Student: This site on an OsmC family protein from Actinomycetes has a tryptophan in a loop, close to two acidic residues. Our binder is an antibody Fv.

Target: MRADFTGAHLLHLAAAGCVLNDLYREAGPLGITLDGVRVTARGGFDEGWASTGIVYSVELDTAASAQEQQALVERVDEVAEIPRALRVGTRVERR

Starting binder: VH: EVQLVESGGGLVQPGGSLRLSCAASGFTFSDFRMHWVRQATGKGLEWVSGILNPSDIQYPDSVKGRFTISRENAKNSLYLQMNSLRAGDTAVYYCARPLQEEDGTRVIKPVWGQGTTVTVSS VL: DIQMTQSPSTLSASVGDRVTITCRASQSVIGLLAWYQQKPGKAPKLLIYKASSLLSGVPSRFSGSGSGTEFTLTISSLQPDDFATYYCKQVYKGYTFGQGTKVEIK

Here is the predicted structure of the unmutated complex.
């Protein structure tokens, strides 16, 4: 594959994509309708090519209350499978 | 402005102990691996320890078992506990934030403190 | 610990000379090697990371090469500002600095 993005971009995209999918999945049981979702993820690598951590943020377009939104994002942070897999080797933190 | 400021250096007898501190500012401290590097007068650079988190700590053989690195991310602080000090530990000790690449697109340059002097002498 | 050996220990050169400094590792560090410049009384300054990547703001007369166990820093045309001590550093397993190469005016 030749691309204008790096393996780091793909790693962080996988975390963001998983969180995005899980927000829609977990919203249903909580009675939350999402009109839009934006997830961004980033992270660093030190000079020895080791991850120094991954951070992600979530923006929701919804009529749901702030308390319902907080419950949703906290639930997704707990259950999302790609962040959970990555946490074996590096920090993955919602900011 | 990114700053690293070391403190805690001084004169100590062989076999004694000393704790160094490094106060970090101007960046998100918890996002970076941090190091201690020392240099004796007229000598080369020697890496002393590195820490990313409690599960990722490294030491060279020369200080292993005698020195302990730690950090308090809530206080933006890096520490070096030095025990069983020897004359050979006499040096200027630097706190350093190494080079880091964010997302493979942005290089974050290294930063060094001004150093704190440790003298181990009878 | 990985041992890093620089050669030469001291090098005398004139402005305009091509300068070459070599660093050898006791085991492969793949390409995880940096070059630093240090002047008396100052903290070291990073020049090159990952063996050959020039840090932004470093003059293009500096270049690095090598992989595995042998690495070279080259200054294509020495300038007055380049008289300093140079260190290699491996970053593959912990850190190890070379013993340094002092570049002096001839």
């Amino acid at each position: 594959m030749r691309a204008d993005f790096t393996g780091a971009h793909l790693l962080h995209l996988a975390a963001a994509g998983c969180v995005l999918n899980d927000l829609y999945r977990e919203a249903g049981p909580l009675g939350i309708t999402l009109d839009g979702v934006r997830v961004t993820a980033r992270g660093g690598f030190d000079e020895g090519w080791a991850s120094t951590g991954i951070v992600y943020s979530v923006e929701l377009d919804t009529a749901a209350s702030a308390q319902e939104q907080q419950a949703l994002v906290e639930r997704v942070d707990e259950v999302a499978e790609i962040p959970r897999a990555l946490r074996v080797g590096t920090r993955v933190e919602r900011r | 402005e990114v700053q690293l400021v070391e403190s805690g250096g001084g004169l100590v007898q062989p076999g004694g102990s000393l704790r160094l501190s490094c106060a970090a500012s101007g960046f998100t401290f918890s996002d970076f691996r941090m190091h201690w590097v020392r240099q004796a007068t007229g000598k080369g650079l020697e890496w002393v320890s590195g820490i990313l988190n409690p599960s990722d700590i490294q030491y060279p053989d020369s200080v292993k078992g005698r020195f302990t690195i730690s950090r308090e991310n809530a206080k933006n602080s890096l520490y070096l506990q030095m025990n069983s000090l020897r004359a050979g530990d006499t040096a200027v000790y630097y706190c350093a934030r190494p080079l880091q690449e964010e997302d493979g697109t942005r290089v974050i340059k290294p930063v060094w403190g001004q150093g704190t002097t440790v003298t181990v002498s009878s | 610990d990985i041992q890093m050996t620089q050669s030469p220990s001291t090098l005398s050169a004139s402005v305009g000379d091509r300068v070459t400094i070599t660093c050898r590792a006791s085991q492969s560090v793949i390409g995880l090697l940096a070059w630093y410049q240090q002047k008396p009384g100052k903290a070291p300054k990073l020049l090159i990371y990952k063996a050959s990547s020039l840090l932004s703001g470093v003059p293009s007369r500096f270049s690095g090469s090598g992989s595995g166990t042998e690495f070279t820093l080259t200054i294509s045309s020495l300038q007055p500002d380049d008289f300093a001590t140079y260190y290699c550093k491996q970053v593959y397993k912990g850190y190890t600095f070379g013993q340094g190469t002092k570049v002096e005016i001839k």

How do they meet?

Tutor: All structures and outcomes here are computed, not measured, and real binding may differ. Numbering is sequential along each chain; binder residues are marked heavy or light, and the rest are the target's. The light chain rests against that tryptophan, Trp49, and both chains meet the acidic pair, Asp46 and Glu47. Heavy CDR-H3 follows the strand from Arg42 to Phe45, while CDR-H1 faces Arg42, Arg91 and Arg95.

Student: Characterise the outcome of heavy R33K+P98A+Q100R with light Y92R.

Tutor: Impaired binding is predicted. Heavy Lys33 keeps the salt bridge to Asp46, but heavy Ala98 largely loses Glu47, and heavy Arg100 brings positive charge near Arg42, where repulsion may contribute. Light position 92 makes no steady contact either way.

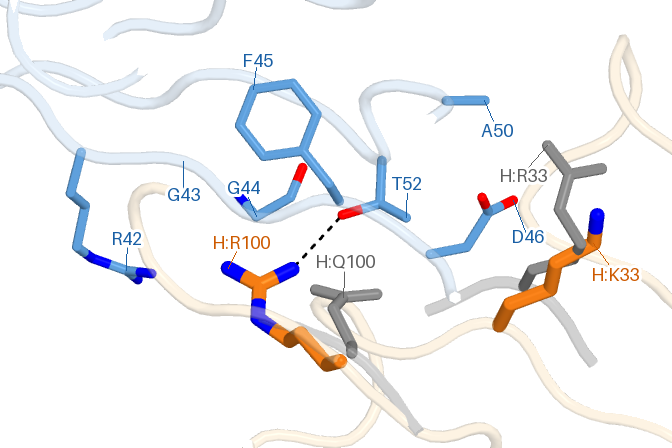
Heavy Q100R+R33K near Arg42, Asp46 and Thr52, with old side chains gray, new ones orange and target residues blue. Only one of the repeated predictions is pictured each time, with dashes for its possible hydrogen bonds; a bond that most other predictions lack is treated as absent in the text.

Student: Would heavy S30N with light Y95G hurt the binder's grip?

Tutor: No, predicted binding holds steady. Heavy Asn30 gains a backbone hydrogen bond to Arg91, while removing light Tyr95 costs a hydrogen bond to Glu47. These may offset each other, and the start remains the running best.

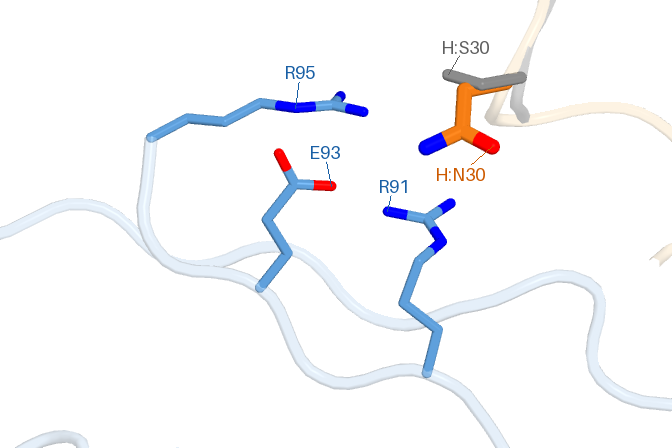
Heavy S30N beside Arg91, Glu93 and Arg95.

Student: Is heavy T28E+L99Y+Q100Y+G104Q a downgrade from the running best?

Tutor: Yes, a predicted downgrade. Heavy positions 28 and 99 keep their contacts, heavy Tyr100 adds packing against Phe45, and heavy Gln104 settles against Thr6, Ala8 and Phe45. However, heavy Asp103 loses its Arg42 packing and a hydrogen bond to Gly43, so the added bulk may displace the loop.

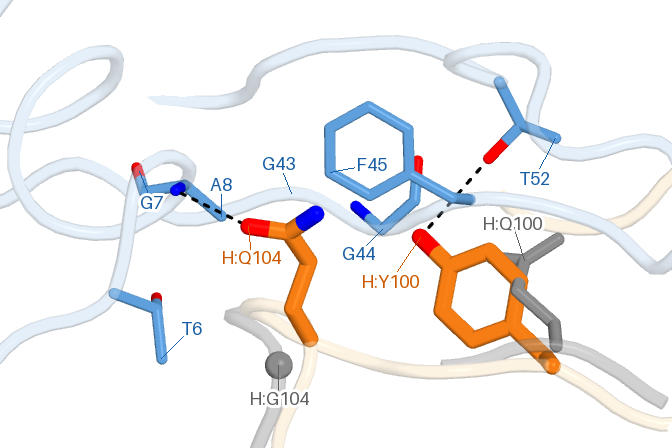
Heavy Q100Y+G104Q near Thr6, Ala8, Phe45 and Thr52.

Student: How does binding shift, if at all, with heavy E101V+E102L+D103L and light V91H?

Tutor: It shifts sharply downward in the prediction, and the mutant cannot be placed reliably on the target. Previously, heavy Glu102 paired with Arg42 and heavy Asp103 hydrogen-bonded to His12 and Gly43. Leucine side chains cannot make such bonds, a plausible cause, though no substitution is isolated.

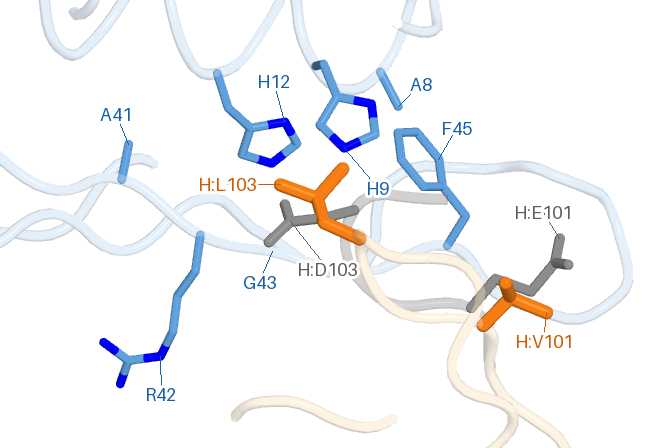
Heavy D103L+E101V with His9, His12, Arg42 and Phae45.

Student: Help me understand the effect of heavy S30I+E101M on recognition.

Tutor: Predicted recognition improves, making this the running best. Heavy Ile30 packs against Arg91, which serine only grazed, and heavy Met101 keeps the backbone hydrogen bond with Phae45. Isoleucine may suit arginine's hydrocarbon stem, and losing a negative charge near the acidic loop may help; either could be responsible.

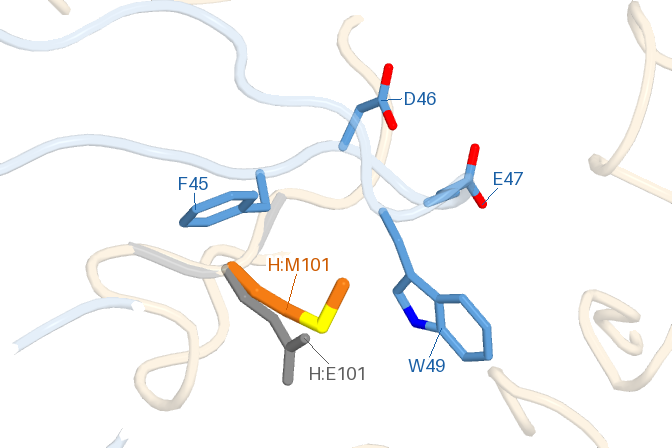
Heavy E101M beside Phe45, Asp46, Glu47 and Trp49.

Student: Does heavy I30S+E102V leave binding better or worse than the running best?

Tutor: Worse, as modelled. Heavy Ser30 gives up the Arg91 packing, and heavy Val102 cannot keep the salt bridge to Arg42. Heavy Asp31 also loses Arg42, leaving it without either acidic partner.

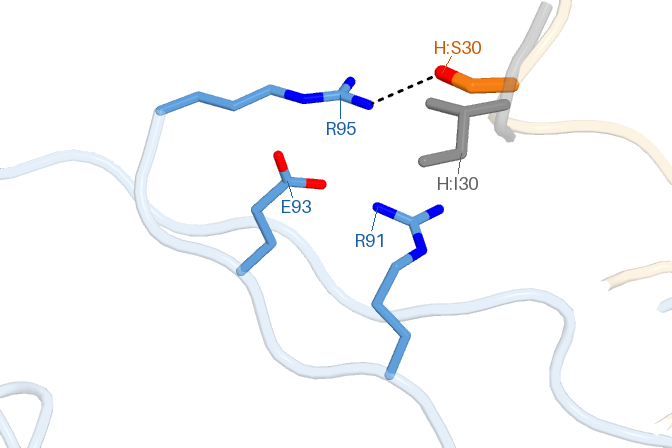
Heavy I30S near Arg91, Glu93 and Arg95.

Student: Characterise the outcome of heavy R33Y+G104L.

Tutor: Binding is expected to be impaired. Heavy Leu104 gains packing against Ala8 and Phe45, but replacing heavy Arg33 removes the salt bridge to Asp46, and heavy Asp31 loses Arg42. The added nonpolar contact apparently cannot compensate.

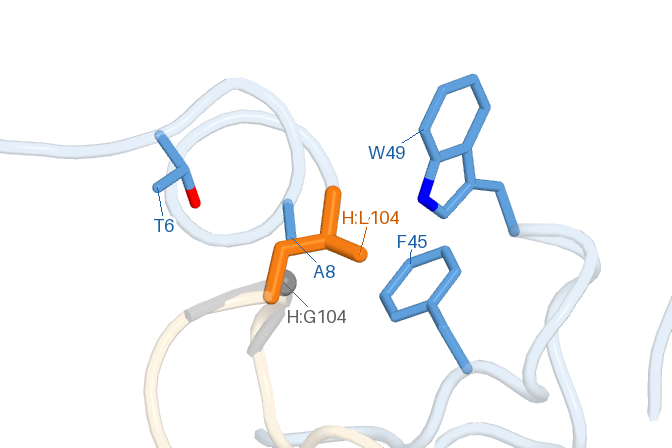
Heavy G104L among Thr6, Ala8, Phe45 and Trp49.

Student: Would heavy D31G+L99V hurt the grip?

Tutor: Yes, it would weaken predicted binding. Heavy Val99 still meets Glu47, but heavy Gly31 keeps only the backbone bond to Thr52, losing the salt bridges to Arg42, Arg91 and Arg95. Heavy Asp103 also slips from Thr6, His9 and His12, suggesting a wider disturbance.

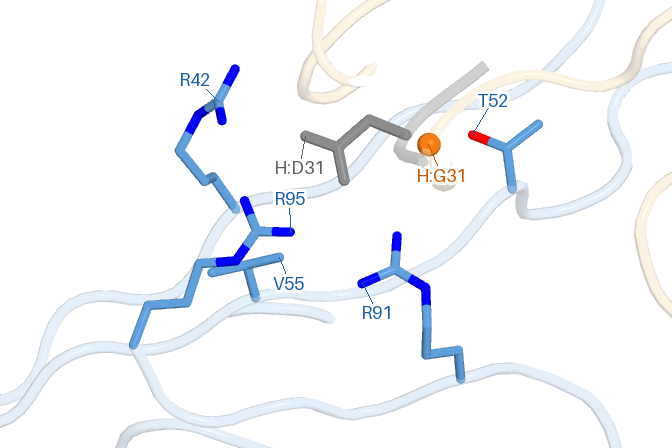
Heavy D31G with Arg42, Thr52, Arg91 and Arg95.

Student: Should heavy I30S+P98I+M101E+D103N be considered a downgrade?

Tutor: Yes, a computed downgrade. Heavy Asn103 keeps the aspartate's contacts, heavy Ile98 packs against Glu47, and heavy Ser30 trades packing for hydrogen bonds, so the contacts offer no clear explanation. Undoing heavy S30I+E101M may matter, as may neutralising heavy Asp103.

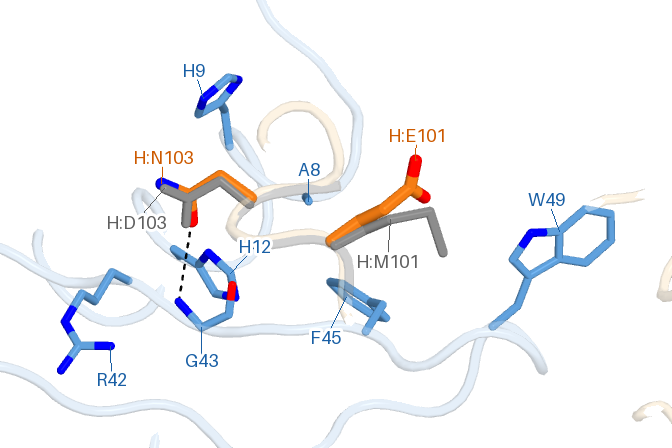
Heavy D103N+M101E near His9, His12, Arg42 and Phe45.

Student: Does binding shift with heavy L99Y+Q100L?

Tutor: It doesn't appreciably shift in the prediction, so the running best stays. Heavy Tyr99 lies against Glu47 as leucine did. Heavy Leu100 loses glutamine's hydrogen bond to Thr52 but extends its packing to Phae45 and Asp46, perhaps an even trade.

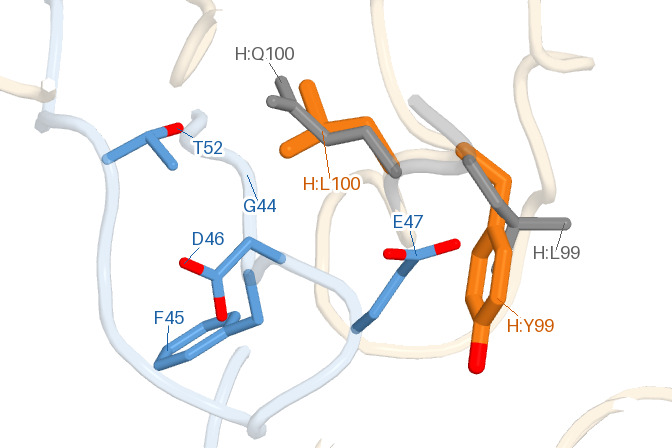
Heavy Q100L+L99Y beside Phe45, Asp46, Glu47 and Thr52.

Student: How does heavy L99Y with light Y95R affect recognition?

Tutor: Modelled recognition improves, and both substitutions carry forward. In CDR-L3, light Tyr95 offered Glu47 a hydrogen bond, whereas light Arg95 forms salt bridges with both Asp46 and Glu47. Matching the loop's charge is the likely benefit, though heavy Tyr99, still against Glu47, may contribute.

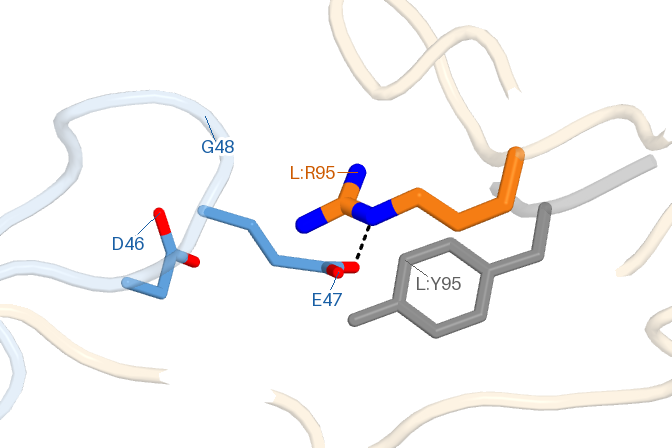
Light Y95R beside Asp46, Glu47 and Gly48.

Student: Tell me whether heavy Y99L+M101E with light L55E+R95Y binds better or worse.

Tutor: Worse, by prediction. Light Tyr95 again offers only a hydrogen bond in place of the salt bridges. Heavy Glu101 keeps its backbone bond but returns negative charge near the acidic loop, which may add to the cost. Heavy Leu99 retains Glu47, and light Glu55 has no steady contact.

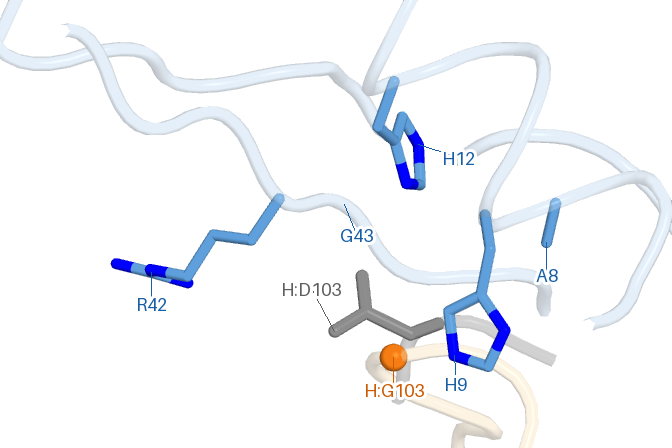
Heavy D103G with His9, His12, Arg42 and Gly43.

Student: That skips a mutant, which comes just before it and is made from the same running best. Characterise the outcome of heavy Q100L+D103G.

Tutor: Impaired binding is predicted. Heavy Leu100 again trades its hydrogen bond for broader packing, but heavy Gly103 replaces the network with Thr6, His9, His12, Arg42 and Gly43 by a backbone bond to His9. That loss seems the likeliest cause. Light Arg95 also loses Asp46. Neither mutant carries forward.

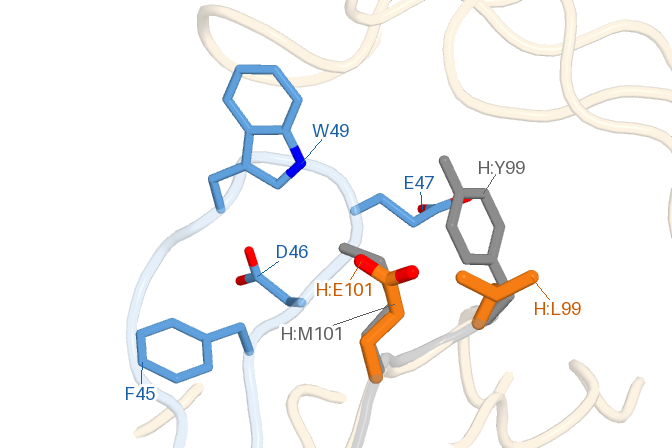
Heavy M101E+Y99L near Phe45, Asp46, Glu47 and Trp49.

Student: Would heavy D31W+Q100W hurt the grip?

Tutor: Yes, predicted binding weakens greatly. Heavy Trp31 finds packing against Gly43 and Gly53 through Val55, and heavy Trp100 against Gly43 through Phe45. Yet the salt bridges to the target's Arg91 and Arg95 disappear, suggesting that bulk cannot replace charge pairing here.

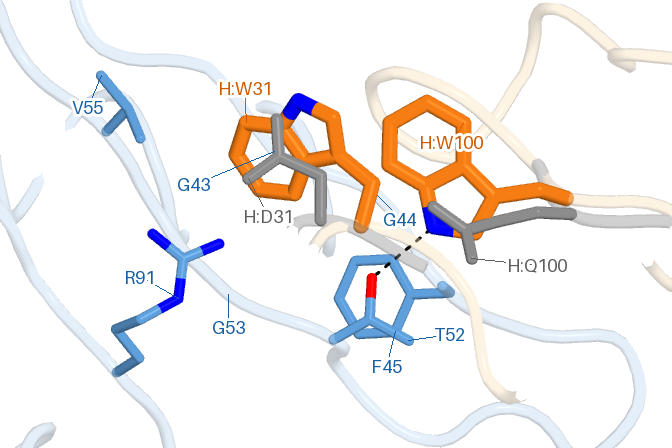
Heavy D31W+Q100W with Gly43, Phe45, Thr52, Val55 and Arg91.

Student: Is heavy L52Y+Y99W with light L32Y+R95N a downgrade?

Tutor: Yes, a large predicted downgrade. In CDR-H2, heavy Tyr52 adds hydrogen bonds to the backbone of Thr52 and Gly53, while heavy Trp99 and light Tyr32 keep their partners. Light Asn95 loses the salt bridges to Asp46 and Glu47. That probably hurts, though the larger rings may also fit poorly.

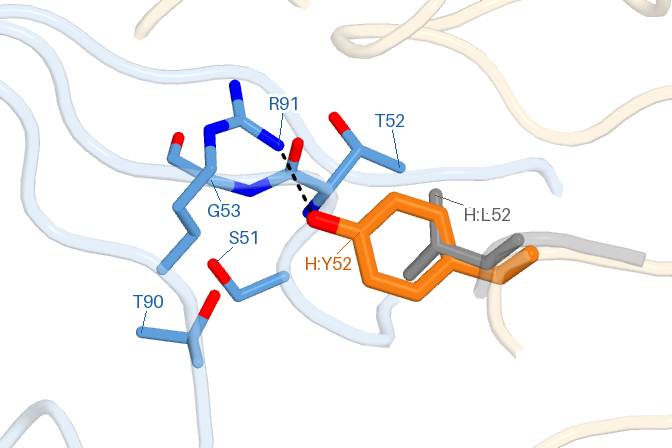
Heavy L52Y near Ser51, Thr52 and Gly53.

Student: How does binding shift with heavy T105D and light L32I+L55E+V91A?

Tutor: It shifts upward in the prediction, giving a new running best. Heavy Asp105 still touches Thr6, light Ile32 meets Gly48 and Trp49, and light Ala91 meets Glu47. Light Glu55 has no steady contact, and heavy Pro98 loses its Glu47 packing. These contacts don't explain the gain.

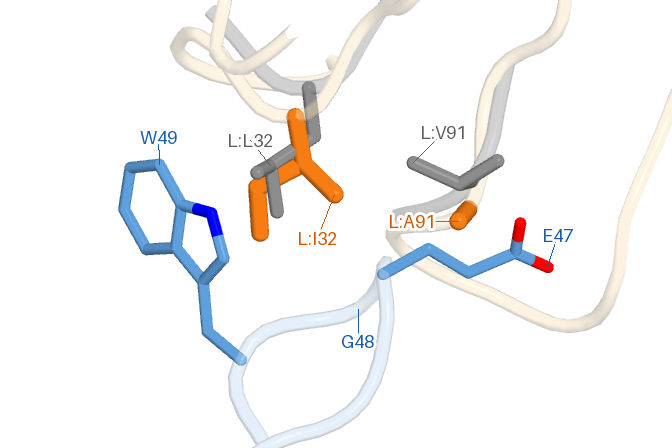
Light L32I+V91A beside Glu47, Gly48 and Trp49.

Student: What does heavy D31L with light K50I do to recognition?

Tutor: Predicted recognition suffers badly. Heavy Leu31 gains Val55 but forfeits the salt bridges to the target's Arg91 and Arg95, while light Ile50 keeps lysine's contact with Trp49. Every mutant replacing heavy Asp31 fares worse, suggesting its charge matters, although it never changes alone.

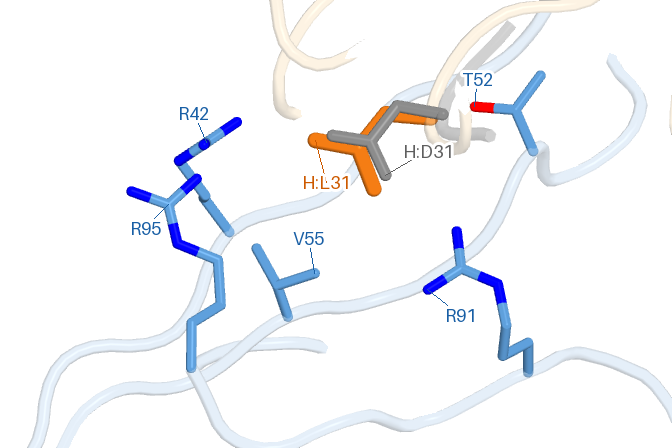
Heavy D31L with Thr52, Val55, Arg91 and Arg95.

Student: Which design is best overall?

Tutor: The one carrying heavy S30I+L99Y+E101M+T105D and light L32I+L55E+V91A+Y95R. It is predicted to bind far better than the start, with a confidently modelled interface.

Final binder: VH: EVQLVESGGGLVQPGGSLRLSCAASGFTFIDFRMHWVRQATGKGLEWVSGILNPSDIQYPDSVKGRFTISRENAKNSLYLQMNSLRAGDTAVYYCARPYQMEDGDRVIKPVWGQGTTVTVSS VL: DIQMTQSPSTLSASVGDRVTITCRASQSVIGILAWYQQKPGKAPKLLIYKASSLESGVPSRFSGSGSGTEFTLTISSLQPDDFATYYCKQAYKGRTFGQGTKVEIK

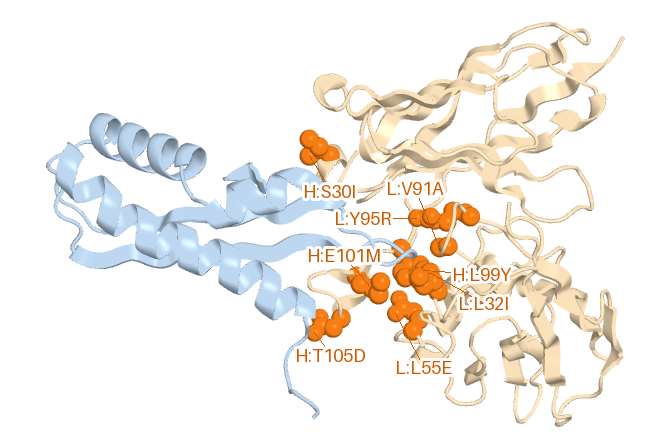
The final complex, with the target pale blue, the binder pale orange and side chains that differ from the start as orange spheres.

Student: What does this target want from a binder?

Tutor: The predictions favor matched charges: acids at heavy 31 for the target's Arg91 and Arg95 and at heavy 102 for Arg42, and basic side chains at heavy 33, light 89 and light 95 for Asp46 and Glu47. They favor keeping heavy Asp103 among His9, His12 and Gly43, with heavy Met101 backbone-bonded to Phae45. Moderate nonpolar side chains suit heavy 30, against Arg91, and light 32, against Trp49. Because the substitutions come in groups, these preferences are inferences. The pattern to avoid is trading salt bridges or the heavy Asp103 network for extra bulk or nonpolar packing.